The target was a DUF4224 domain-containing protein from Betaproteobacteria.

Target sequence: MSSIRINKEELIELTGKQQTSAQVKWFKQHLNINIACDAKGPILNHAIYSELLKKQYGLIPEAPNAVKRPQVILRN

Starting nanobody, numbered sequentially along the chain: QVQLVESGGGLVQAGGSLRLSCAASGYTSNINMMGWFRQAPGKEREGVAAMELILGITLYADSVKGRFTISRDKGKNTVYLQMDSLKPEDTATYYCAASSTPNLRRGDAQWGQGTQVTVSS

Co-folded model of the target and the binder:
């Protein structure tokens, strides 16, 4: 449970945005998450960010095509 | 605009090692992620290893974890893929990719030309 929160300076470097609202939009656009905020900005730790990256990169076996499975072409 | 130059591919016997490198040039200051994909004949292109460059987060496919290591030069957008304990099933064309976003599978990612890795039994 000891994962370090991504701090304000890291969030700016990561997103290229200084304002919290722009950072929230960035996370929605690129990672498709609605990130929660507190007084320090977006709440995200390194472990959760790593998991989001793994899902998007496709190294974790959740494939987008599994959600679109109905396009099965039946030959038999 | 980013250009990627790959090197280090070749022919090696099973159990051997190779080191791939990928150097990014051009507008490299906004690169968020660099990584490696591979494609063998008759197979889909698959992710191998990647690095999120801002926080230094590394990602590996399960099939290569513990055998392959991704690393980078400090202060440069050059990544390396050290491939140890190579197996014939690692035979593929290896592609470097880079993106200004944390998603290398989007259409805005830049790709290198590919380098052949062949592992003989």
């Amino acid at each position: 449970m000891s994962s370090i929160r991504i701090n304000k300076e890291e969030l700016i470097e990561l997103t290229g945005k200084q304002q919290t609202s722009a950072q929230v939009k960035w996370f929605k656009q690129h990672l498709n998450i609605n990130i929660a905020c507190d007084a320090k900005g977006p709440i995200l730790n390194h472990a959760i960010y790593s998991e989001l990256l793994k899902k998007q990169y496709g190294l974790i076996p959740e494939a987008p095509n599994a959600v679109k499975r109905p396009q099965v072409i039946l030959r038999n | 605009q980013v250009q990627l130059v790959e090197s280090g591919g070749g022919l090696v016997q099973a159990g051997g090692s190779l080191r791939l490198s990928c150097a990014a040039s051009g507008y490299t200051s906004n690169i968020n992620m660099m990584g490696w994909f591979r494609q063998a004949p008759g197979k889909e292109r698959e992710g191998v290893a990647a690095m999120e460059l801002i926080l230094g987060i590394t990602l590996y496919a399960d099939s290569v974890k513990g055998r392959f290591t991704i690393s980078r030069d400090k202060g440069k957008n050059t990544v390396y893929l050290q491939m140890d304990s190579l197996k014939p099933e690692d035979t593929a064309t290896y592609y470097c990719a880079a993106s200004s976003t944390p998603n290398l599978r989007r259409g805005d990612a830049q790709w290198g030309q590919g380098t052949q890795v062949t592992v003989s039994s």

All structures and outcomes here were computed, and no statement about binding was checked by experiment.

The first mutant of the starting template had arginine in place of Met33, phenylalanine in place of Leu55, lysine in place of Leu59 and arginine in place of Pro102. Met33, in CDR1, had grazed target Tyr57. In CDR2, Leu55 had touched target Ile6, Glu10, His46 and Tyr49, and Leu59 target Leu53, Lys54 and Tyr57. Pro102, in CDR3, had rested on target Trp26, His30, Leu31 and Leu53. The mutant came out far behind in the prediction, with no reliable placement on the target. Three new charges on a largely nonpolar surface may have been costly, but no swap could be singled out.

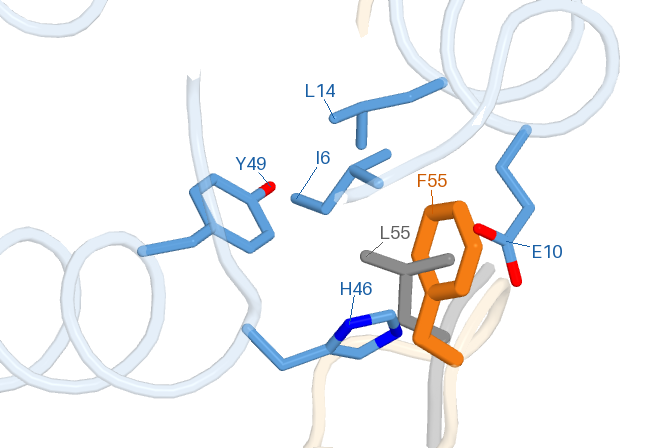
Phenylalanine in place of Leu55, laid onto the earlier pose near target Ile6, Glu10, His46 and Tyr49, with the old side chain gray, the new one orange and target residues blue. Each close-up shows one of several predicted models, with close polar atoms joined by dashes; the discussion ignores those that don't recur across predictions.

Next came isoleucine in place of Leu55, the residue against target Ile6, Glu10, His46 and Tyr49. This was predicted to be advantageous, and the mutant became the template. Isoleucine kept those partners and added target Leu14, while binder Glu52 gained a hydrogen bond to target Tyr49. Branching closer to the backbone probably fitted the site better at the same size.

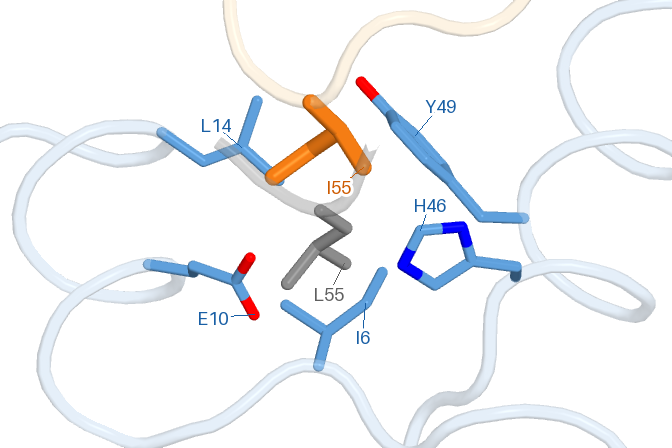
Isoleucine in place of Leu55, with target Ile6, Glu10, Leu14, His46 and Tyr49.

The third mutant combined valine in place of Ile54, leucine in place of Ile55, valine in place of Leu59 and lysine in place of Arg106. Ile54 had touched target Glu13 and Leu14, Ile55 and Leu59 had the partners just described, and Arg106, in CDR3, had brushed target Gln29. It came out behind in the prediction. Val54 kept both partners, but Leu55 lost target Leu14 and His46, Val59 lost target Leu53 and Tyr57, and the Glu52 hydrogen bond disappeared. Undoing the isoleucine swap plausibly contributed.

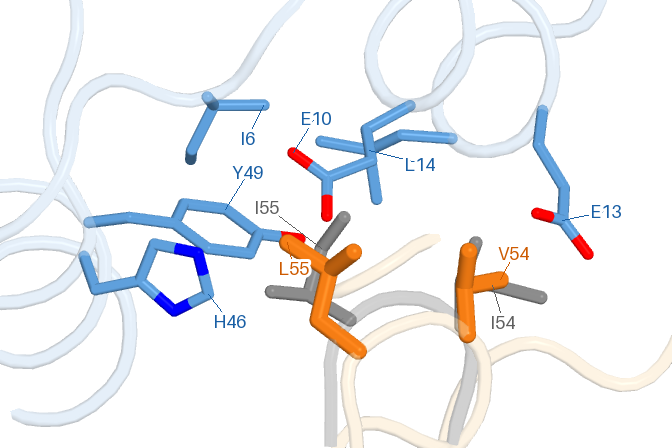
Leucine in place of Ile55 and valine in place of Ile54, with target Glu10, Glu13, Leu14 and Tyr49.

Proline in place of binder Leu59 altered the side chain lying on target Leu53, Lys54 and Tyr57. The prediction put it behind the template. Proline traded target Tyr57 for target Leu59. The backbone hydrogen bonds from framework Trp36 and Ala49 to that tyrosine were lost, as was the Glu52 bond, and new contacts elsewhere apparently did not compensate.

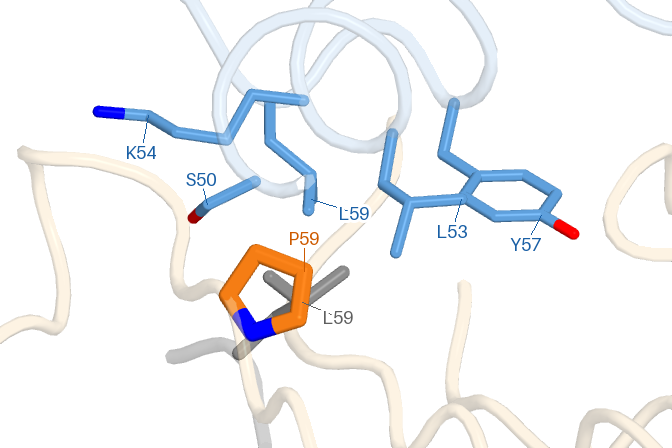
Proline in place of binder Leu59, with target Leu53, Lys54, Tyr57 and Leu59.

Threonine in place of binder Leu59 put a small polar group against the same three target residues. It was predicted to be very damaging. Threonine hydrogen-bonded to the backbone of target Ser50 but lost target Tyr57, and the Glu52 bond went too. The new bond was probably a poor exchange for leucine's nonpolar reach.

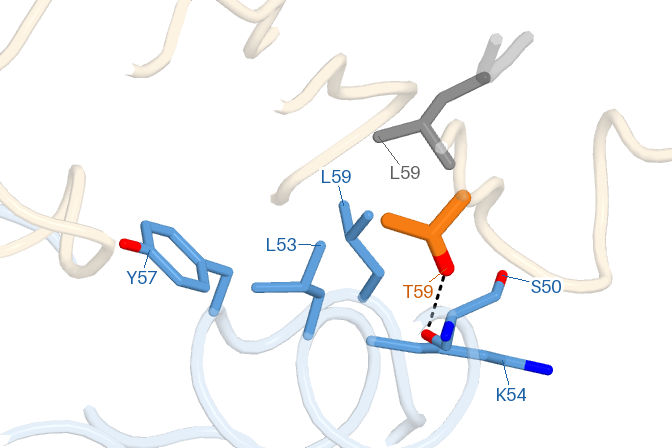
Threonine in place of binder Leu59, with target Ser50, Leu53, Lys54 and Tyr57.

Another mutant carried alanine in place of Ile57, threonine in place of Pro102, serine in place of Asn103 and lysine in place of Arg106. Ile57, in CDR2, had covered target Tyr49, Ser50 and Leu53, and Pro102 target Trp26 and Leu31. Asn103 had hydrogen-bonded to target Gln56, while Arg106 had hardly reached target Gln29. This set fell far behind in the prediction and yielded no dependable pose. Removing nonpolar surface from two loops was a possible cause.

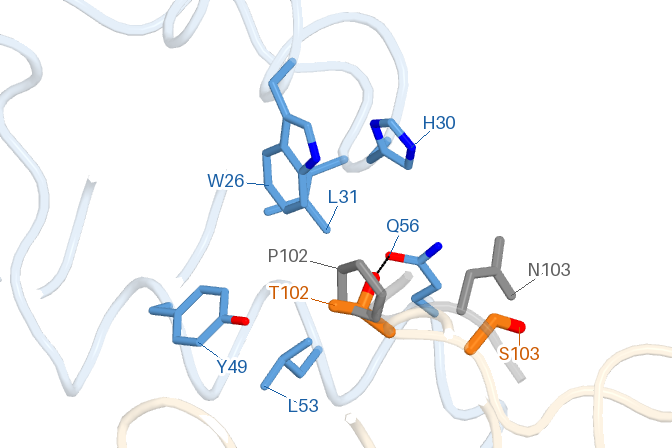
Threonine in place of Pro102 and serine in place of Asn103, with target Trp26, Leu31 and Gln56.

Tryptophan in place of Ile55 enlarged the residue facing target Ile6, Glu10, Leu14, His46 and Tyr49. The predicted damage was large. Tryptophan kept every partner and even hydrogen-bonded to target His46, but the binder shifted and lost the Glu52 bond. The ring system seemed too bulky to fit without displacing its neighbors.

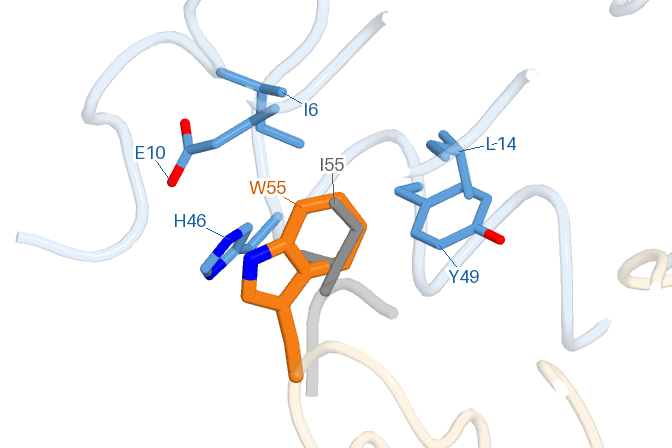
Tryptophan in place of Ile55, with target Ile6, Glu10, Leu14, His46 and Tyr49.

Asparagine in place of Glu52 changed the CDR2 residue that hydrogen-bonded to target Tyr49 and lay against target Leu53. The mutant came out far behind in the prediction, without a convincing pose. Shorter and uncharged, asparagine may have been unable to make glutamate's bond to the tyrosine.

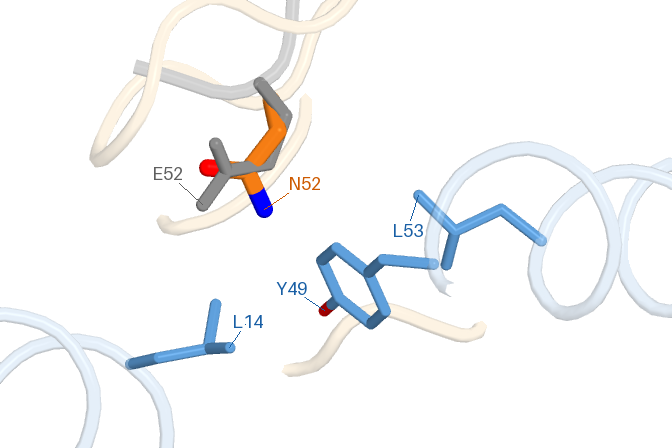
Asparagine in place of Glu52, with target Leu14, Tyr49 and Leu53.

The ninth mutant had leucine in place of Ile55, valine in place of Leu59, serine in place of Thr101 and lysine in place of Arg106. Ile55 had sat in the site around target Leu14 and His46, and Leu59 had reached target Tyr57. In CDR3, Thr101 had touched target His30 and Arg106 had skimmed target Gln29. The combination was predicted to be damaging. Ser101 hydrogen-bonded to target His30 and Tyr57, and Lys106 met target His30. However, positions 55 and 59 lost the partners just named, and the Trp36, Ala49 and Glu52 bonds vanished, which may have outweighed the gains.

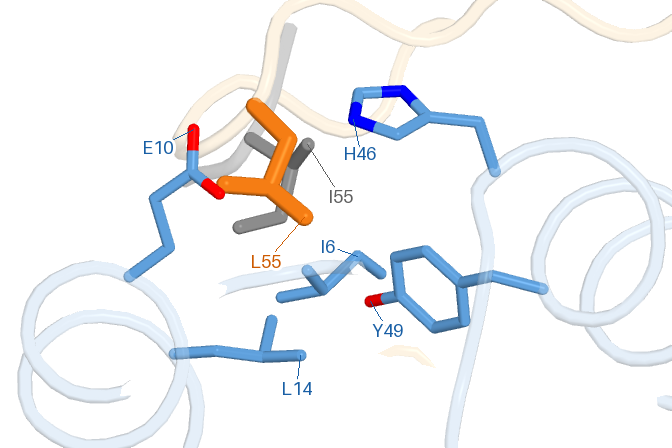
Leucine in place of Ile55, with target Ile6, Glu10, Leu14, His46 and Tyr49.

Then came arginine in place of Ile54, methionine in place of Leu59, threonine in place of Asn103 and methionine in place of Leu104. Ile54 had touched target Glu13 and Leu14, Asn103 had bonded to target Gln56, and both leucines had touched target Tyr57. The prediction placed this mutant far behind. The binder moved, Thr103 lost the bond, Met59 left target Tyr57, and Glu52 left target Tyr49. Arg54 formed no salt bridge with target Glu13, so its charge apparently brought little, though the individual effects could not be separated.

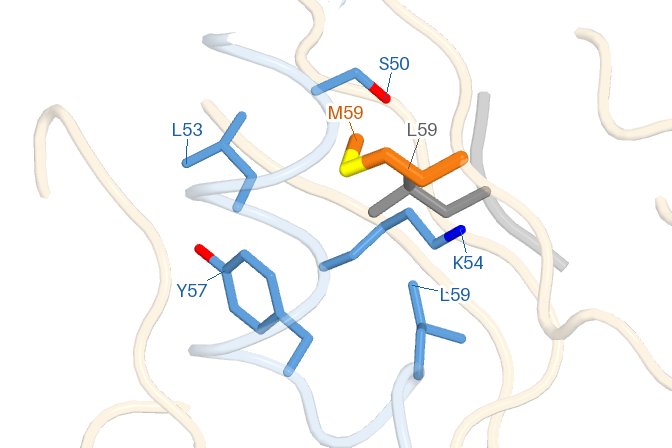
Methionine in place of binder Leu59, with target Leu53, Lys54, Tyr57 and Leu59.

Leucine in place of Asn32 changed a CDR1 residue that had only brushed target Leu14. This mutant came out ahead in the prediction and became the template, retaining Ile55. Leu32 settled against target Leu14 and Trp26, probably covering a hydrophobic patch that the polar amide had suited poorly.

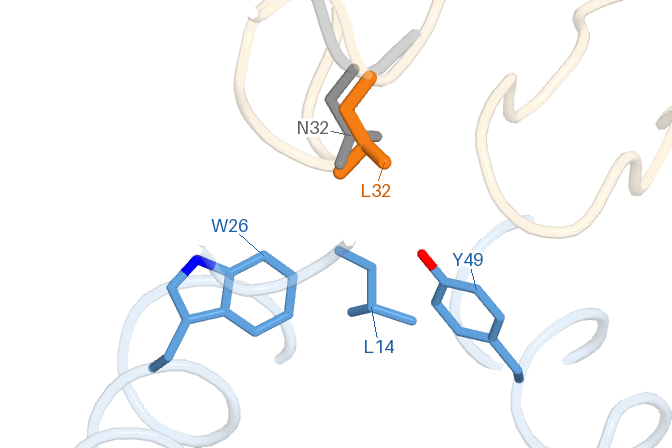
Leucine in place of Asn32, with target Leu14, Trp26 and Tyr49.

Proline in place of binder Leu59 was tried on this template too, where the leucine still touched target Leu53, Lys54 and Tyr57. Again it was predicted to be damaging. The pose shifted, proline touched only target Lys54 and Leu59, and framework Asp62 formed a salt bridge with target Lys54. That gain apparently did not repay the loss of backbone bonds from binder Trp36, Val48 and Ala49 to target Tyr57.

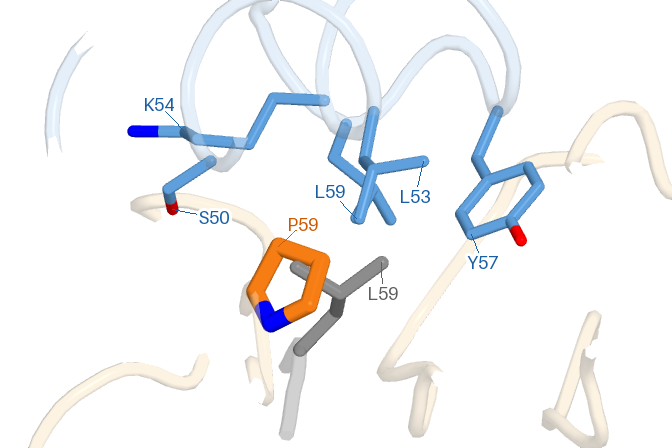
Proline in place of binder Leu59, with target Leu53, Lys54, Tyr57 and Leu59.

Methionine in place of Pro102 replaced the ring resting on target Trp26, His30 and Leu31. It came out far behind in the prediction. Methionine reached target Leu53 but left target His30, and binder Leu32 lost both its partners. The longer, flexible chain may have disturbed the fit of CDR1 and CDR3 around target Trp26.

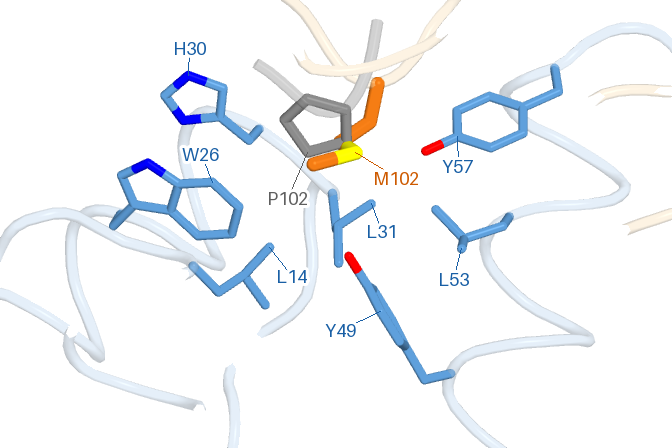
Methionine in place of Pro102, with target Leu14, Trp26, His30, Leu31 and Leu53.

Threonine in place of Gly107 added a side chain at a CDR3 position with no persistent target contact. The swap was predicted to be tolerated, and the template stayed. Threonine found no lasting partner either, which probably explained the lack of effect.

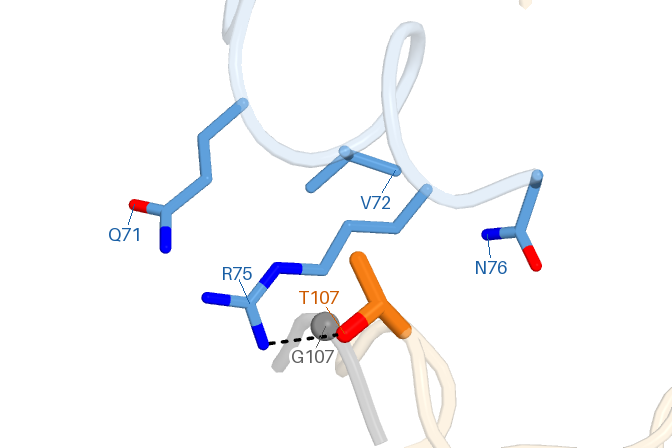
Threonine in place of Gly107, with target Gln71, Val72, Arg75 and Asn76.

Methionine in place of Glu52 removed the carboxylate from the residue beside target Tyr49 and Leu53. Heavy damage was predicted, and no reliable pose emerged. Together with the asparagine mutant, this suggested that neither length nor polarity alone sufficed, and that the position needed glutamate's reach and hydrogen bonding together.

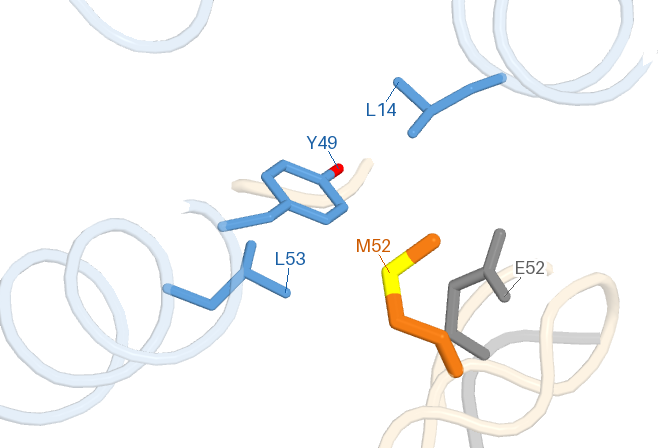
Methionine in place of Glu52, with target Leu14, Tyr49 and Leu53.

Tyrosine in place of binder Ile57 put an aromatic ring where isoleucine had touched target Tyr49, Ser50 and Leu53. The mutant landed far behind in the prediction. The new tyrosine hydrogen-bonded to both the side chain and backbone of target His46 but left target Leu53. Binder Trp36, Phe37 and Val48 lost their hold on target Tyr57, suggesting that the ring was accommodated at the framework's expense.

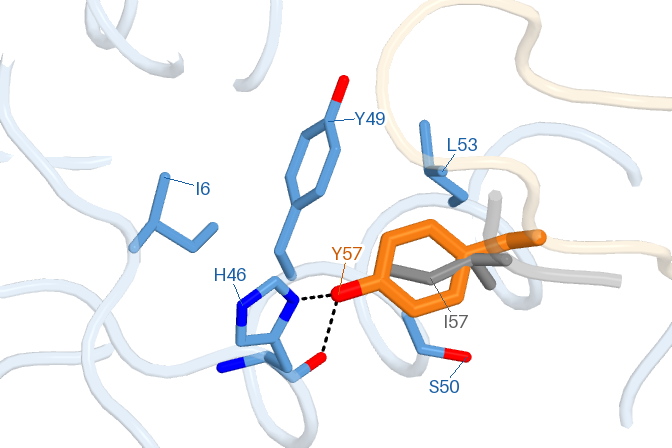
Tyrosine in place of binder Ile57, with target His46, Tyr49, Ser50 and Leu53.

Threonine in place of Arg105 shortened a CDR3 residue that had leaned on target Tyr57. The prediction came out about level, so the template was kept. The pose shifted and threonine only grazed target Gln56 and Tyr57, implying that arginine's contact had contributed little.

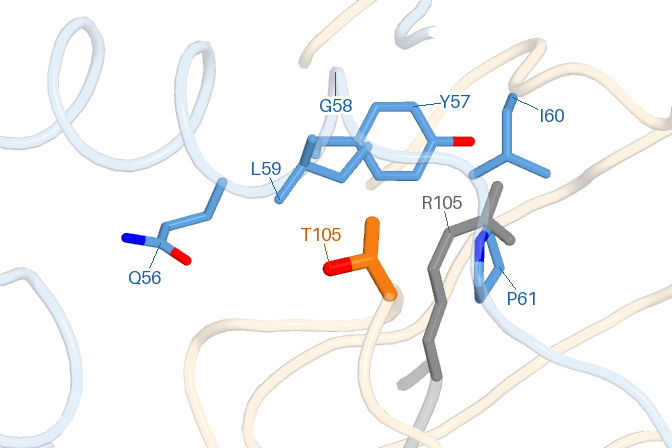
Threonine in place of Arg105, with target Gln56 and Tyr57.

A further mutant joined valine in place of Ile54, leucine in place of Ile57, proline in place of Leu59 and proline in place of Leu104. Ile54 had touched target Glu13 and Leu14, and Ile57 target Tyr49, Ser50 and Leu53. Leu59 had touched target Leu53, Lys54 and Tyr57, and Leu104 that same tyrosine. The set was predicted to be advantageous and became the template. Val54 and Pro104 kept their predecessors' partners, while Leu57 gave up target Leu53. As with Pro59 alone, the Asp62 salt bridge appeared and the framework's backbone bonds to target Tyr57 were lost, but this time the backbone of binder Gly35 bonded to that tyrosine. This may have helped offset the loss, although no one swap could be credited.

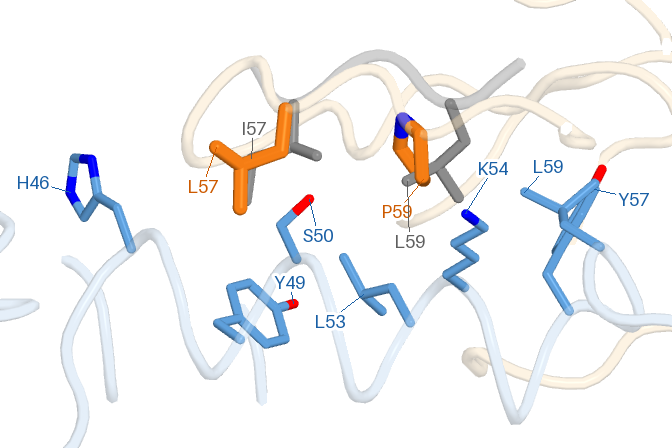
Leucine in place of binder Ile57 and proline in place of binder Leu59, with target Tyr49, Ser50, Lys54, Tyr57 and Leu59.

Leucine in place of Pro102 changed the residue now touching target Trp26, His30, Leu31 and Leu53. It came out far behind in the prediction. Leucine exchanged target His30 for target Tyr49, and binder Glu52 lost its bond to that tyrosine. As with methionine, hydrophobicity seemed no substitute for proline's compact, rigid ring.

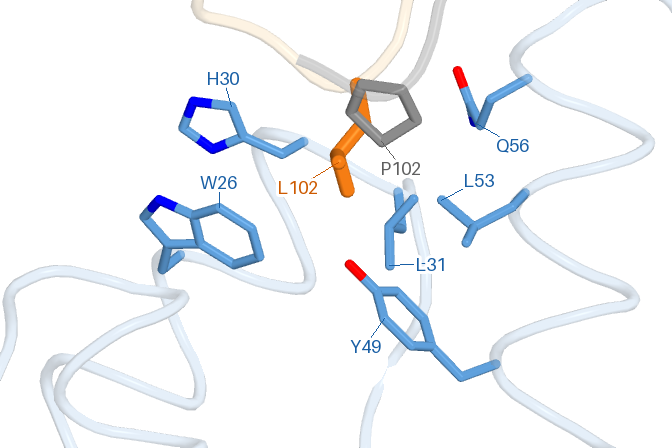
Leucine in place of Pro102, with target Trp26, His30, Leu31, Tyr49 and Leu53.

The best design carried Leu32, Val54, Ile55, Leu57, Pro59 and Pro104, and came out far ahead of the start in the prediction, with a confidently modelled interface.

Final sequence: QVQLVESGGGLVQAGGSLRLSCAASGYTSNILMMGWFRQAPGKEREGVAAMELVIGLTPYADSVKGRFTISRDKGKNTVYLQMDSLKPEDTATYYCAASSTPNPRRGDAQWGQGTQVTVSS

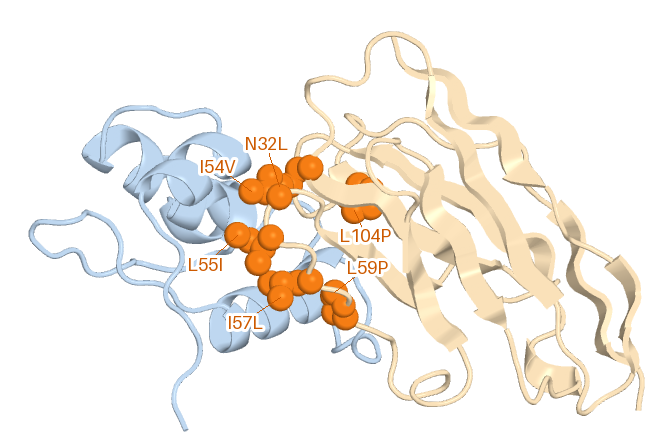
The final complex, with the target pale blue, the binder pale orange and side chains that differ from the start as orange spheres.

Overall, the predictions favored close-fitting nonpolar side chains on this target's helices. In the binder, that meant leucine at 32 against target Leu14 and Trp26, isoleucine at 55 among target Ile6, Glu10, His46 and Tyr49, and proline at 102 against target Trp26, His30, Leu31 and Leu53. Medium aliphatic residues suited 54 and 57. The clearest polar preference was glutamate at 52, bonded to target Tyr49. Target Tyr57 was held by binder Met33, Gly35, Phe37, Ala50 and Pro104. Proline at binder position 59, with the accompanying Asp62 salt bridge, was favored only alongside other swaps, while 105 and 107 each tolerated threonine. The predictions disfavored large aromatics at 55 or 57, threonine at 59 and either replacement of Glu52 or Pro102 tried alone. Extra hydrogen bonds brought no predicted benefit when they came with the loss of the existing fit.